Engineer: The target is a porphobilinogen deaminase C-terminal domain-containing protein from a Verrucomicrobiota bacterium: MRAIVGSANDHEMLLCLRAEREFLRLLQGDCNSPVAVLATIENGMMKLRAQVFDQPSVAPREARVEGTCDDGEGLAGELLRQINGEQE

The starting nanobody, numbered sequentially like the target: QVQLVESGGGLVQPGGSLRLSCAASGSIISATMVGWYRQAPGEQRESVASMYRYGGILYADSVKGRFTISRDNAKNTVALQMNSLKPEDTAVYYCHALGLSWDSSDQYWGQGTQVTVSS

A model of the two together, with the target as the first chain:
């Protein structure tokens, strides 16, 4: 008999993966710098954080965003805007 | 903590190949990104190749199609296969790993290995 173990974890892992990949996709156009990106889900809230290392001797550009885990791709866009210093 | 040690550098003729290896001690498995940087004399250190925990790979435009990054989790190593080497690839190559959590960041660097491409 198989138990459905980790089904919620698999779904949350997929949501995190999608958000991280979306951020990297959005950034890839003009960025050759190393990038660290992390998505985690706690209590239905996604937290997304990134660092972009344009130069090794200089502090990285970094930002953090959080919101509903169902909108990870929207959070990735907001994260990139904050990394780039963009404002509305 | 994590220590990174590079190997495989050396002198090679233009058009030749080298394979760099980065051995990690400690737990590199949690790294969100592992990759390679290089620094030529008189220049700033630049990214060469990066690999992410979910399989994303980024290369500098100058090395695309010539360099391949790979990871061997069983050996806890990261490698950079460098083909069609050019004099412009001459640099010290560094292994780099980034750990990232919501509350903290860790950054690890190797000591570097020299690659010289010269007639």
């Amino acid at each position: 008999m198989r138990a459905i173990v980790g089904s919620a974890n698999d779904h949350e892992m997929l949501l995190c993966l999608r958000a991280e990949r979306e951020f990297l996709r959005l950034l890839q156009g003009d960025c050759n710098s190393p990038v660290a990106v992390l998505a985690t889900i706690e209590n239905g809230m996604m937290k997304l954080r990134a660092q972009v290392f344009d130069q090794p001797s200089v502090a990285p550009r970094e930002a953090r965003v959080e919101g509903t885990c169902d909108d990870g791709e929207g959070l990735a866009g907001e994260l990139l805007r904050q990394i780039n210093g963009e404002q509305e | 903590q994590v220590q990174l040690v590079e190997s495989g550098g050396g002198l090679v003729q233009p058009g030749g190949s080298l394979r760099l290896s980065c051995a990690a001690s400690g737990s590199i498995i949690s790294a969100t990104m592992v990759g390679w940087y290089r620094q030529a004399p008189g220049e700033q250190r630049e990214s060469v190749a990066s690999m992410y925990r979910y399989g994303g790979i980024l290369y500098a435009d100058s090395v695309k199609g010539r360099f391949t990054i790979s990871r061997d989790n069983a050996k806890n190593t990261v490698a950079l296969q460098m083909n069609s080497l050019k004099p412009e690839d001459t640099a010290v190559y560094y292994c780099h790993a980034l750990g990232l959590s919501w509350d903290s960041s860790d950054q690890y660097w190797g000591q570097g290995t020299q690659v010289t491409v010269s007639s």

Analyst: Every structure and binding outcome here is a computational prediction rather than a measurement.

Engineer: How do the first round's substitutions, T32Y in CDR1 and L100Y in CDR3, change binding?

Analyst: They are predicted to erode it, so the start remains the running best. L100 rests against target A36, V37, L38, R49 and Q51, while T32 grazes A36 and V37. The variant has no reliable placement; perhaps two rings crowd that patch.

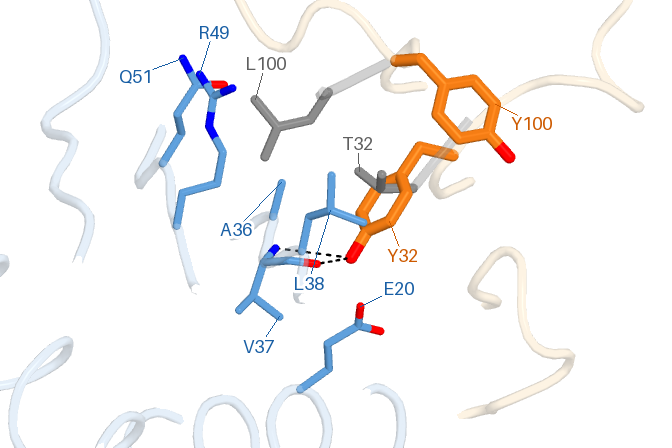
L100Y and T32Y near target A36, V37 and R49, with old side chains gray, new ones orange and target residues blue. The close-ups each come from a single predicted structure, whose polar contacts are dashed; the text goes by what most predictions agree on, which may be fewer bonds.

Engineer: With L100D and S105E in CDR3, does the binder become less sticky?

Analyst: Yes, less sticky in the prediction, with an uncertain pose. S105 originally hydrogen-bonds to target R49 and Q51. Acids might seem to suit that arginine, but burying aspartate in leucine's partly nonpolar site could be costly.

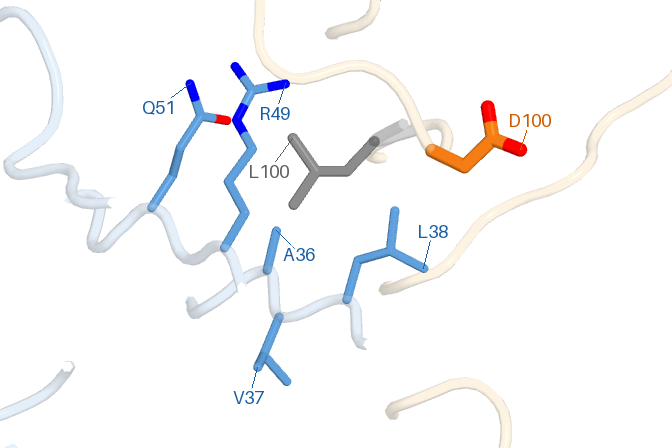
L100D laid onto the earlier pose, beside target A36, L38 and R49.

Engineer: What is your estimate for Y54W in CDR2 with D103R in CDR3?

Analyst: They strengthen binding, by this estimate, and become the running best. Y54 contacts target helix residues L17 and E20; the larger tryptophan adds R21, L24 and a hydrogen bond to E20. Binder position 103 only skims the target either way. Binder M33 gains target V35 and F53, while Y52 loses a hydrogen bond. Neither substitution can take sole credit.

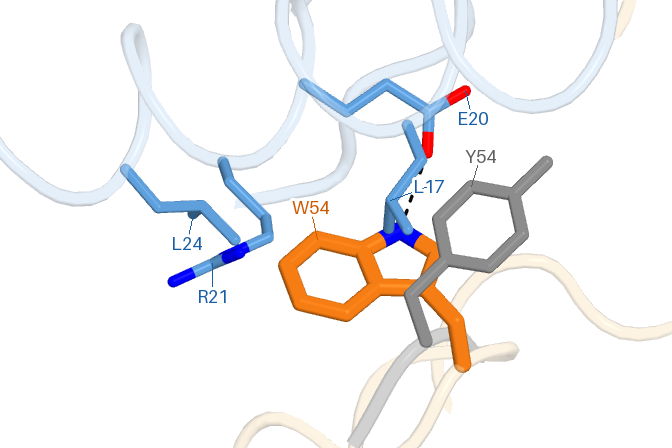
Y54W beside target L17, E20, R21 and L24.

Engineer: Is L58H in CDR2 with L98I in CDR3 likely to gain or lose affinity?

Analyst: Likely neither, so the running best stays. Isoleucine keeps leucine's contacts with target A36 and F53, as suits a similar hydrophobe. Histidine loosens the contact with target N32, and binder M33 leaves F53.

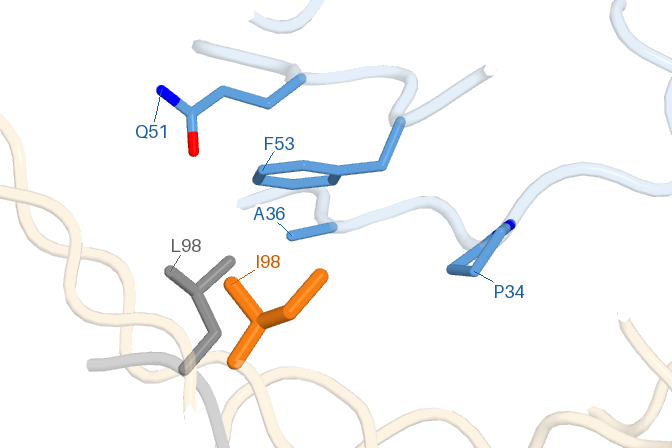
L98I beside target A36 and F53.

Engineer: Would dropping L98M from the panel mean missing a better binder?

Analyst: No, drop it; predicted binding declines sharply, and no dependable pose emerges. Since isoleucine appears tolerated, the site by target A36 and F53 may prefer a compact, branched side chain to a long, flexible one.

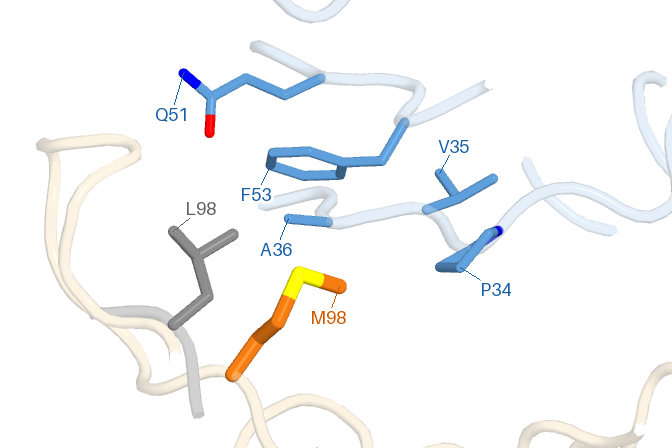
L98M near target A36, Q51 and F53.

Engineer: Should M33W in CDR1 with W54N bind worse than the running best?

Analyst: Yes, it should bind worse, and its placement is unclear. M33 lies against target P34, V35, A36 and F53, where tryptophan may be too bulky. Asparagine also cannot cover the helix as W54 does, so the blame is unresolved.

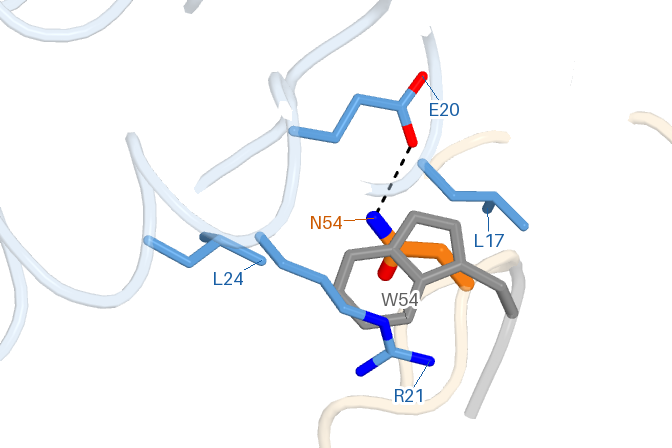
W54N near target L17, E20, R21 and L24.

Engineer: What do W54Y and, in CDR3, W102P do to binding?

Analyst: They erode predicted binding severely, leaving no trustworthy pose. W102 spans target K47, L48, R49, R64 and E66, with backbone hydrogen bonds to both arginines. Proline lacks both the broad ring and a backbone NH. It is the likelier culprit, since the start accommodates Y54.

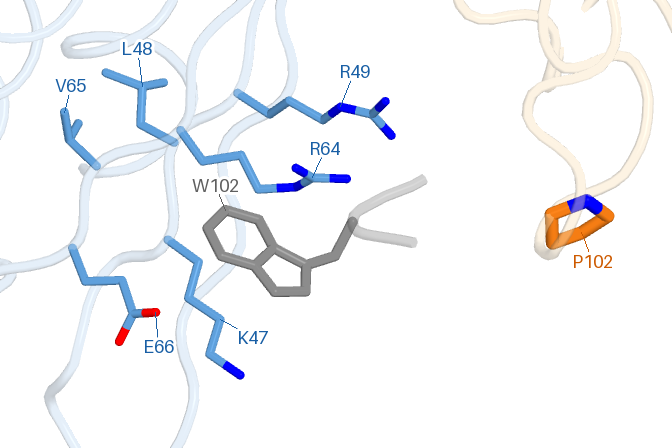
W102P laid onto the earlier pose, beside target K47, R49 and R64.

Engineer: Do R53K in CDR2 and S101P in CDR3 make it less sticky?

Analyst: Yes, far less by prediction, with the pose unresolved. R53 forms a salt bridge with target E20, and S101's backbone hydrogen-bonds to target R49. Lysine keeps the charge but changes the geometry, and proline constrains the backbone; either could matter.

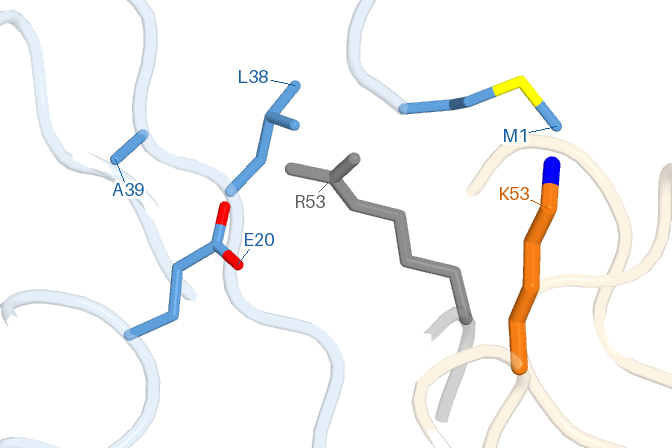
R53K near target E20 and L38.

Engineer: Does M33L strengthen, weaken or preserve binding?

Analyst: It strengthens predicted binding and joins the running best. Leucine keeps target P34, V35 and F53, though here it loses A36. Being less flexible than methionine, it may settle onto this nonpolar patch at lower cost.

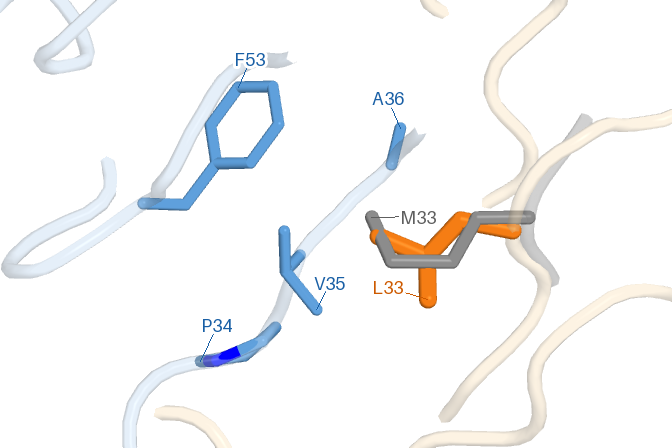
M33L beside target P34, V35, A36 and F53.

Engineer: Is Y52S in CDR2 with S101G likely to gain affinity or lose it?

Analyst: Likely to gain, and both carry forward. Y52 leans on target L24 and V35, which serine only brushes. Glycine retains the backbone bond to target R49. The contacts don't explain the gain, though smaller residues might ease strain.

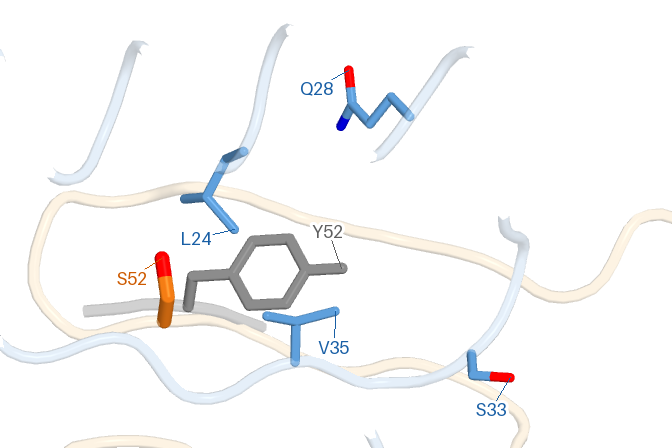
Y52S near target L24 and V35.

Engineer: If I drop S104D in CDR3, do I miss a better binder?

Analyst: No, its predicted binding declines. Aspartate keeps serine's backbone bond to target R49, but the pose shifts. Framework S47 picks up target P56 and S57, while binder L33 loses target V35 and A36, apparently a poor trade.

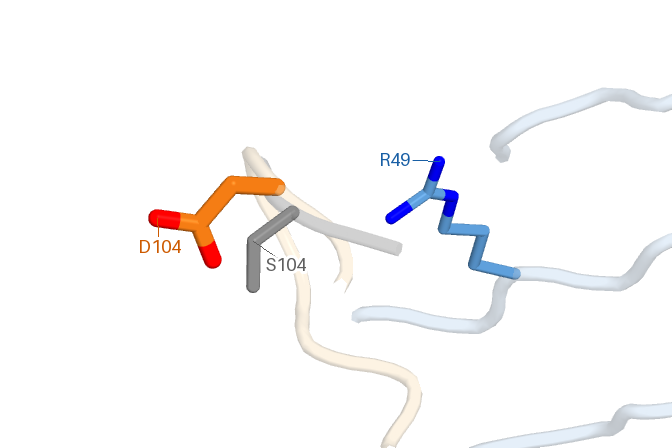
S104D beside target R49.

Engineer: Should G56M in CDR2 with L100T bind worse than the running best?

Analyst: Yes, much worse in the model. Methionine reaches target R21 and L24, where glycine hardly touches L24. But threonine holds none of leucine's contacts with target A36, L38, R49 and Q51. Binder W102 moves from K47 and L48 toward that vacated patch, and G101 loses its R49 bond, suggesting L100 holds the loop in place.

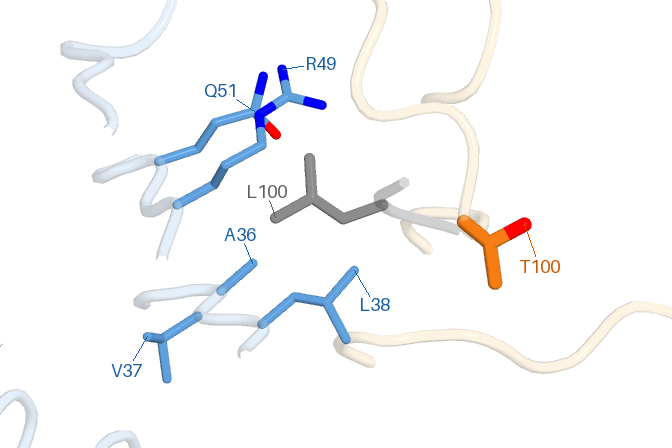
L100T near target A36, L38, R49 and Q51.

Engineer: How do W54A and L58Y, both in CDR2, change binding?

Analyst: They boost predicted binding and become the running best. W54, by now against target M13, L17 and E20, gives way to an alanine that skims the helix without the E20 hydrogen bond. Tyrosine keeps leucine's contacts with target N32 and S33 and adds P34. Rings often stack well on proline, which may compensate, but neither change is isolated.

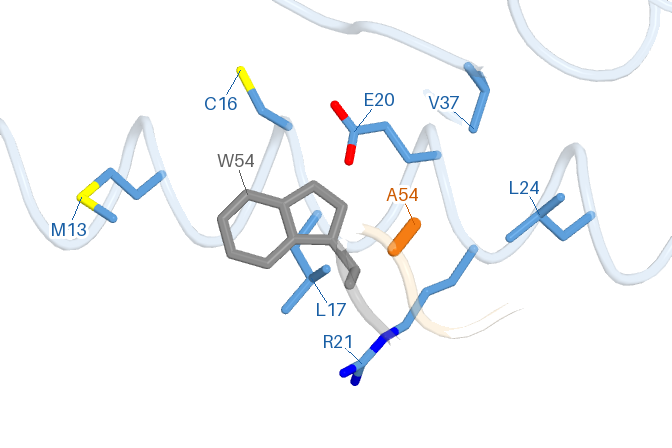
W54A near target M13, L17, E20 and L24.

Engineer: With G56R and G101S, does it become less sticky?

Analyst: Yes, according to the prediction. Arginine gains contact with target L24 and V35 and hydrogen-bonds to the backbone of target C31 and S33. Serine keeps glycine's R49 bond. These contacts don't explain the decline, though both substitutions sacrifice glycine's backbone freedom.

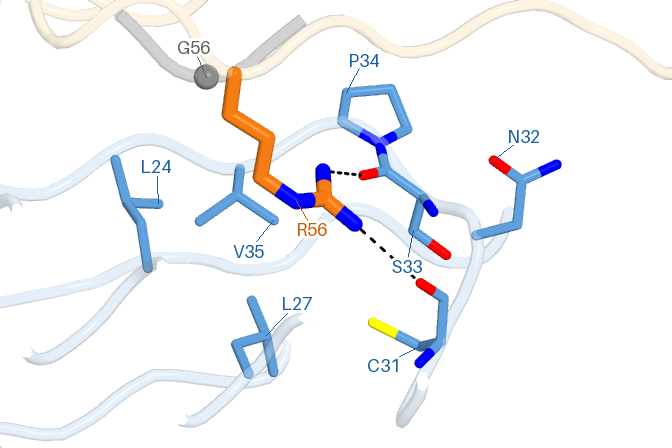
G56R beside target L24, C31, S33 and V35.

Engineer: What is your estimate for A31F in CDR1 with Y58L?

Analyst: They weaken binding greatly, by this estimate. Neither residue at binder position 31 engages the target steadily, and leucine touches target N32, S33 and P34 as tyrosine does. Yet binder T32 and L100 lose target A36, and L100 also loses R49, suggesting an indirect disturbance from either substitution.

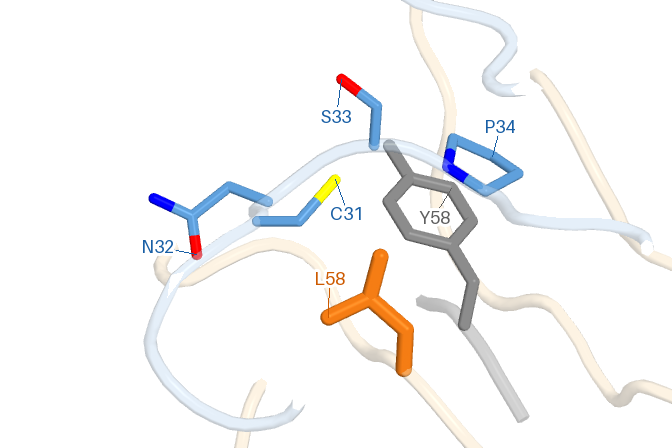
Y58L beside target N32, S33 and P34.

Engineer: Is A54K with S104E likely to gain or lose affinity?

Analyst: Likely to lose it. The binder adopts a different pose, with K54 away from the helix and hydrogen-bonded to the backbone of target D70. E104 lacks serine's R49 bond and sits near target E73, where like charges could repel.

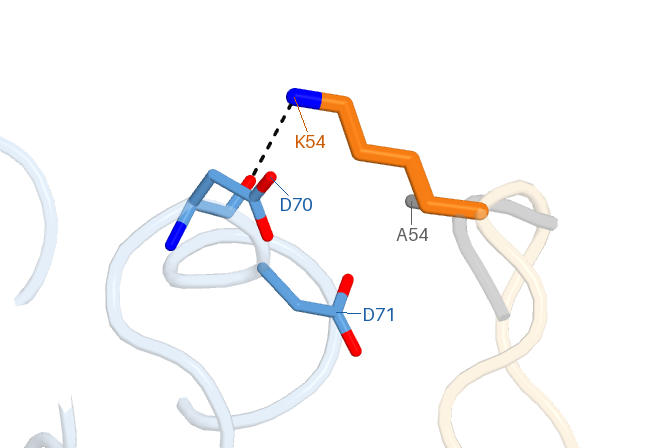
A54K near target D70 and D71, with the old binder laid onto the new pose.

Engineer: Would dropping L100Y with W102Q mean missing a better binder?

Analyst: No, predicted binding falls steeply, and no convincing pose appears. Tyrosine may overfill leucine's site by target A36, R49 and Q51, while glutamine cannot match tryptophan's coverage of K47, L48, R49 and R64.

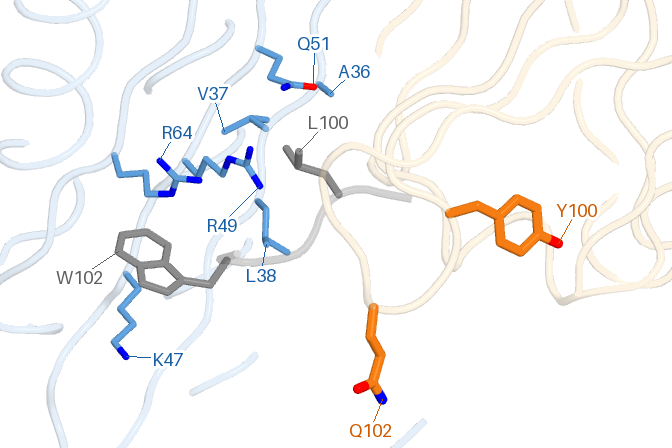
W102Q and L100Y laid onto the earlier pose, near target A36, R49 and R64.

Engineer: Should S104R bind worse than the running best?

Analyst: Yes, it should, although the backbone bond to target R49 survives. Repulsion is possible, but aspartate also fares worse here, so a preference for a small, neutral residue fits better.

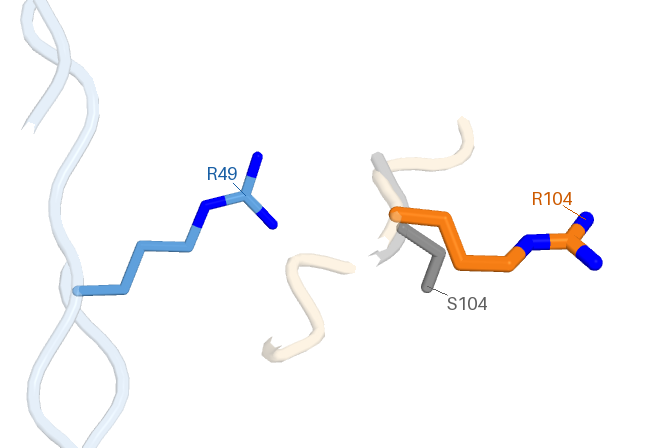
S104R beside target R49.

Engineer: Which design is best overall?

Analyst: The one carrying M33L, Y52S, Y54A, L58Y, S101G and D103R. It is predicted to bind far better than the start, with moderate confidence in its interface: QVQLVESGGGLVQPGGSLRLSCAASGSIISATLVGWYRQAPGEQRESVASMSRAGGIYYADSVKGRFTISRDNAKNTVALQMNSLKPEDTAVYYCHALGLGWRSSDQYWGQGTQVTVSS

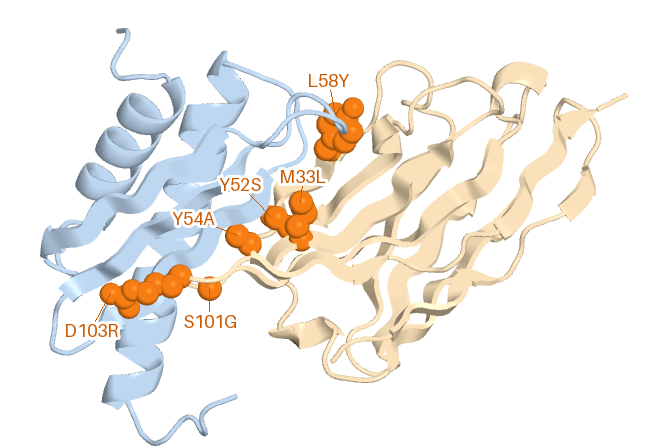
The final complex, with the target pale blue, the binder pale orange and side chains that differ from the start as orange spheres.

Engineer: What does this target want from a binder?

Analyst: The predictions favor a CDR3 fitted against the target's strands: L100 on A36, R49 and Q51, and the broad W102 ring across K47, L48, R49 and R64. Backbone bonds from binder G101 and S104 to R49, and a hydrogen bond from S105 to Q51, complete that fit.

They also favor branched hydrophobes at binder positions 33 and 98 against target F53, with binder T32 on target A36 and V37 and framework Y37 on P56. In CDR2, R53 pairs with target E20 and Y58 covers the loop around P34, while 52, 54 and 56 can stay small.

Single substitutions argue against methionine at 98 and either charge at 104. Paired ones caution, less conclusively, against replacing L100 or W102, putting proline at 101, or adding bulk just to gain contacts.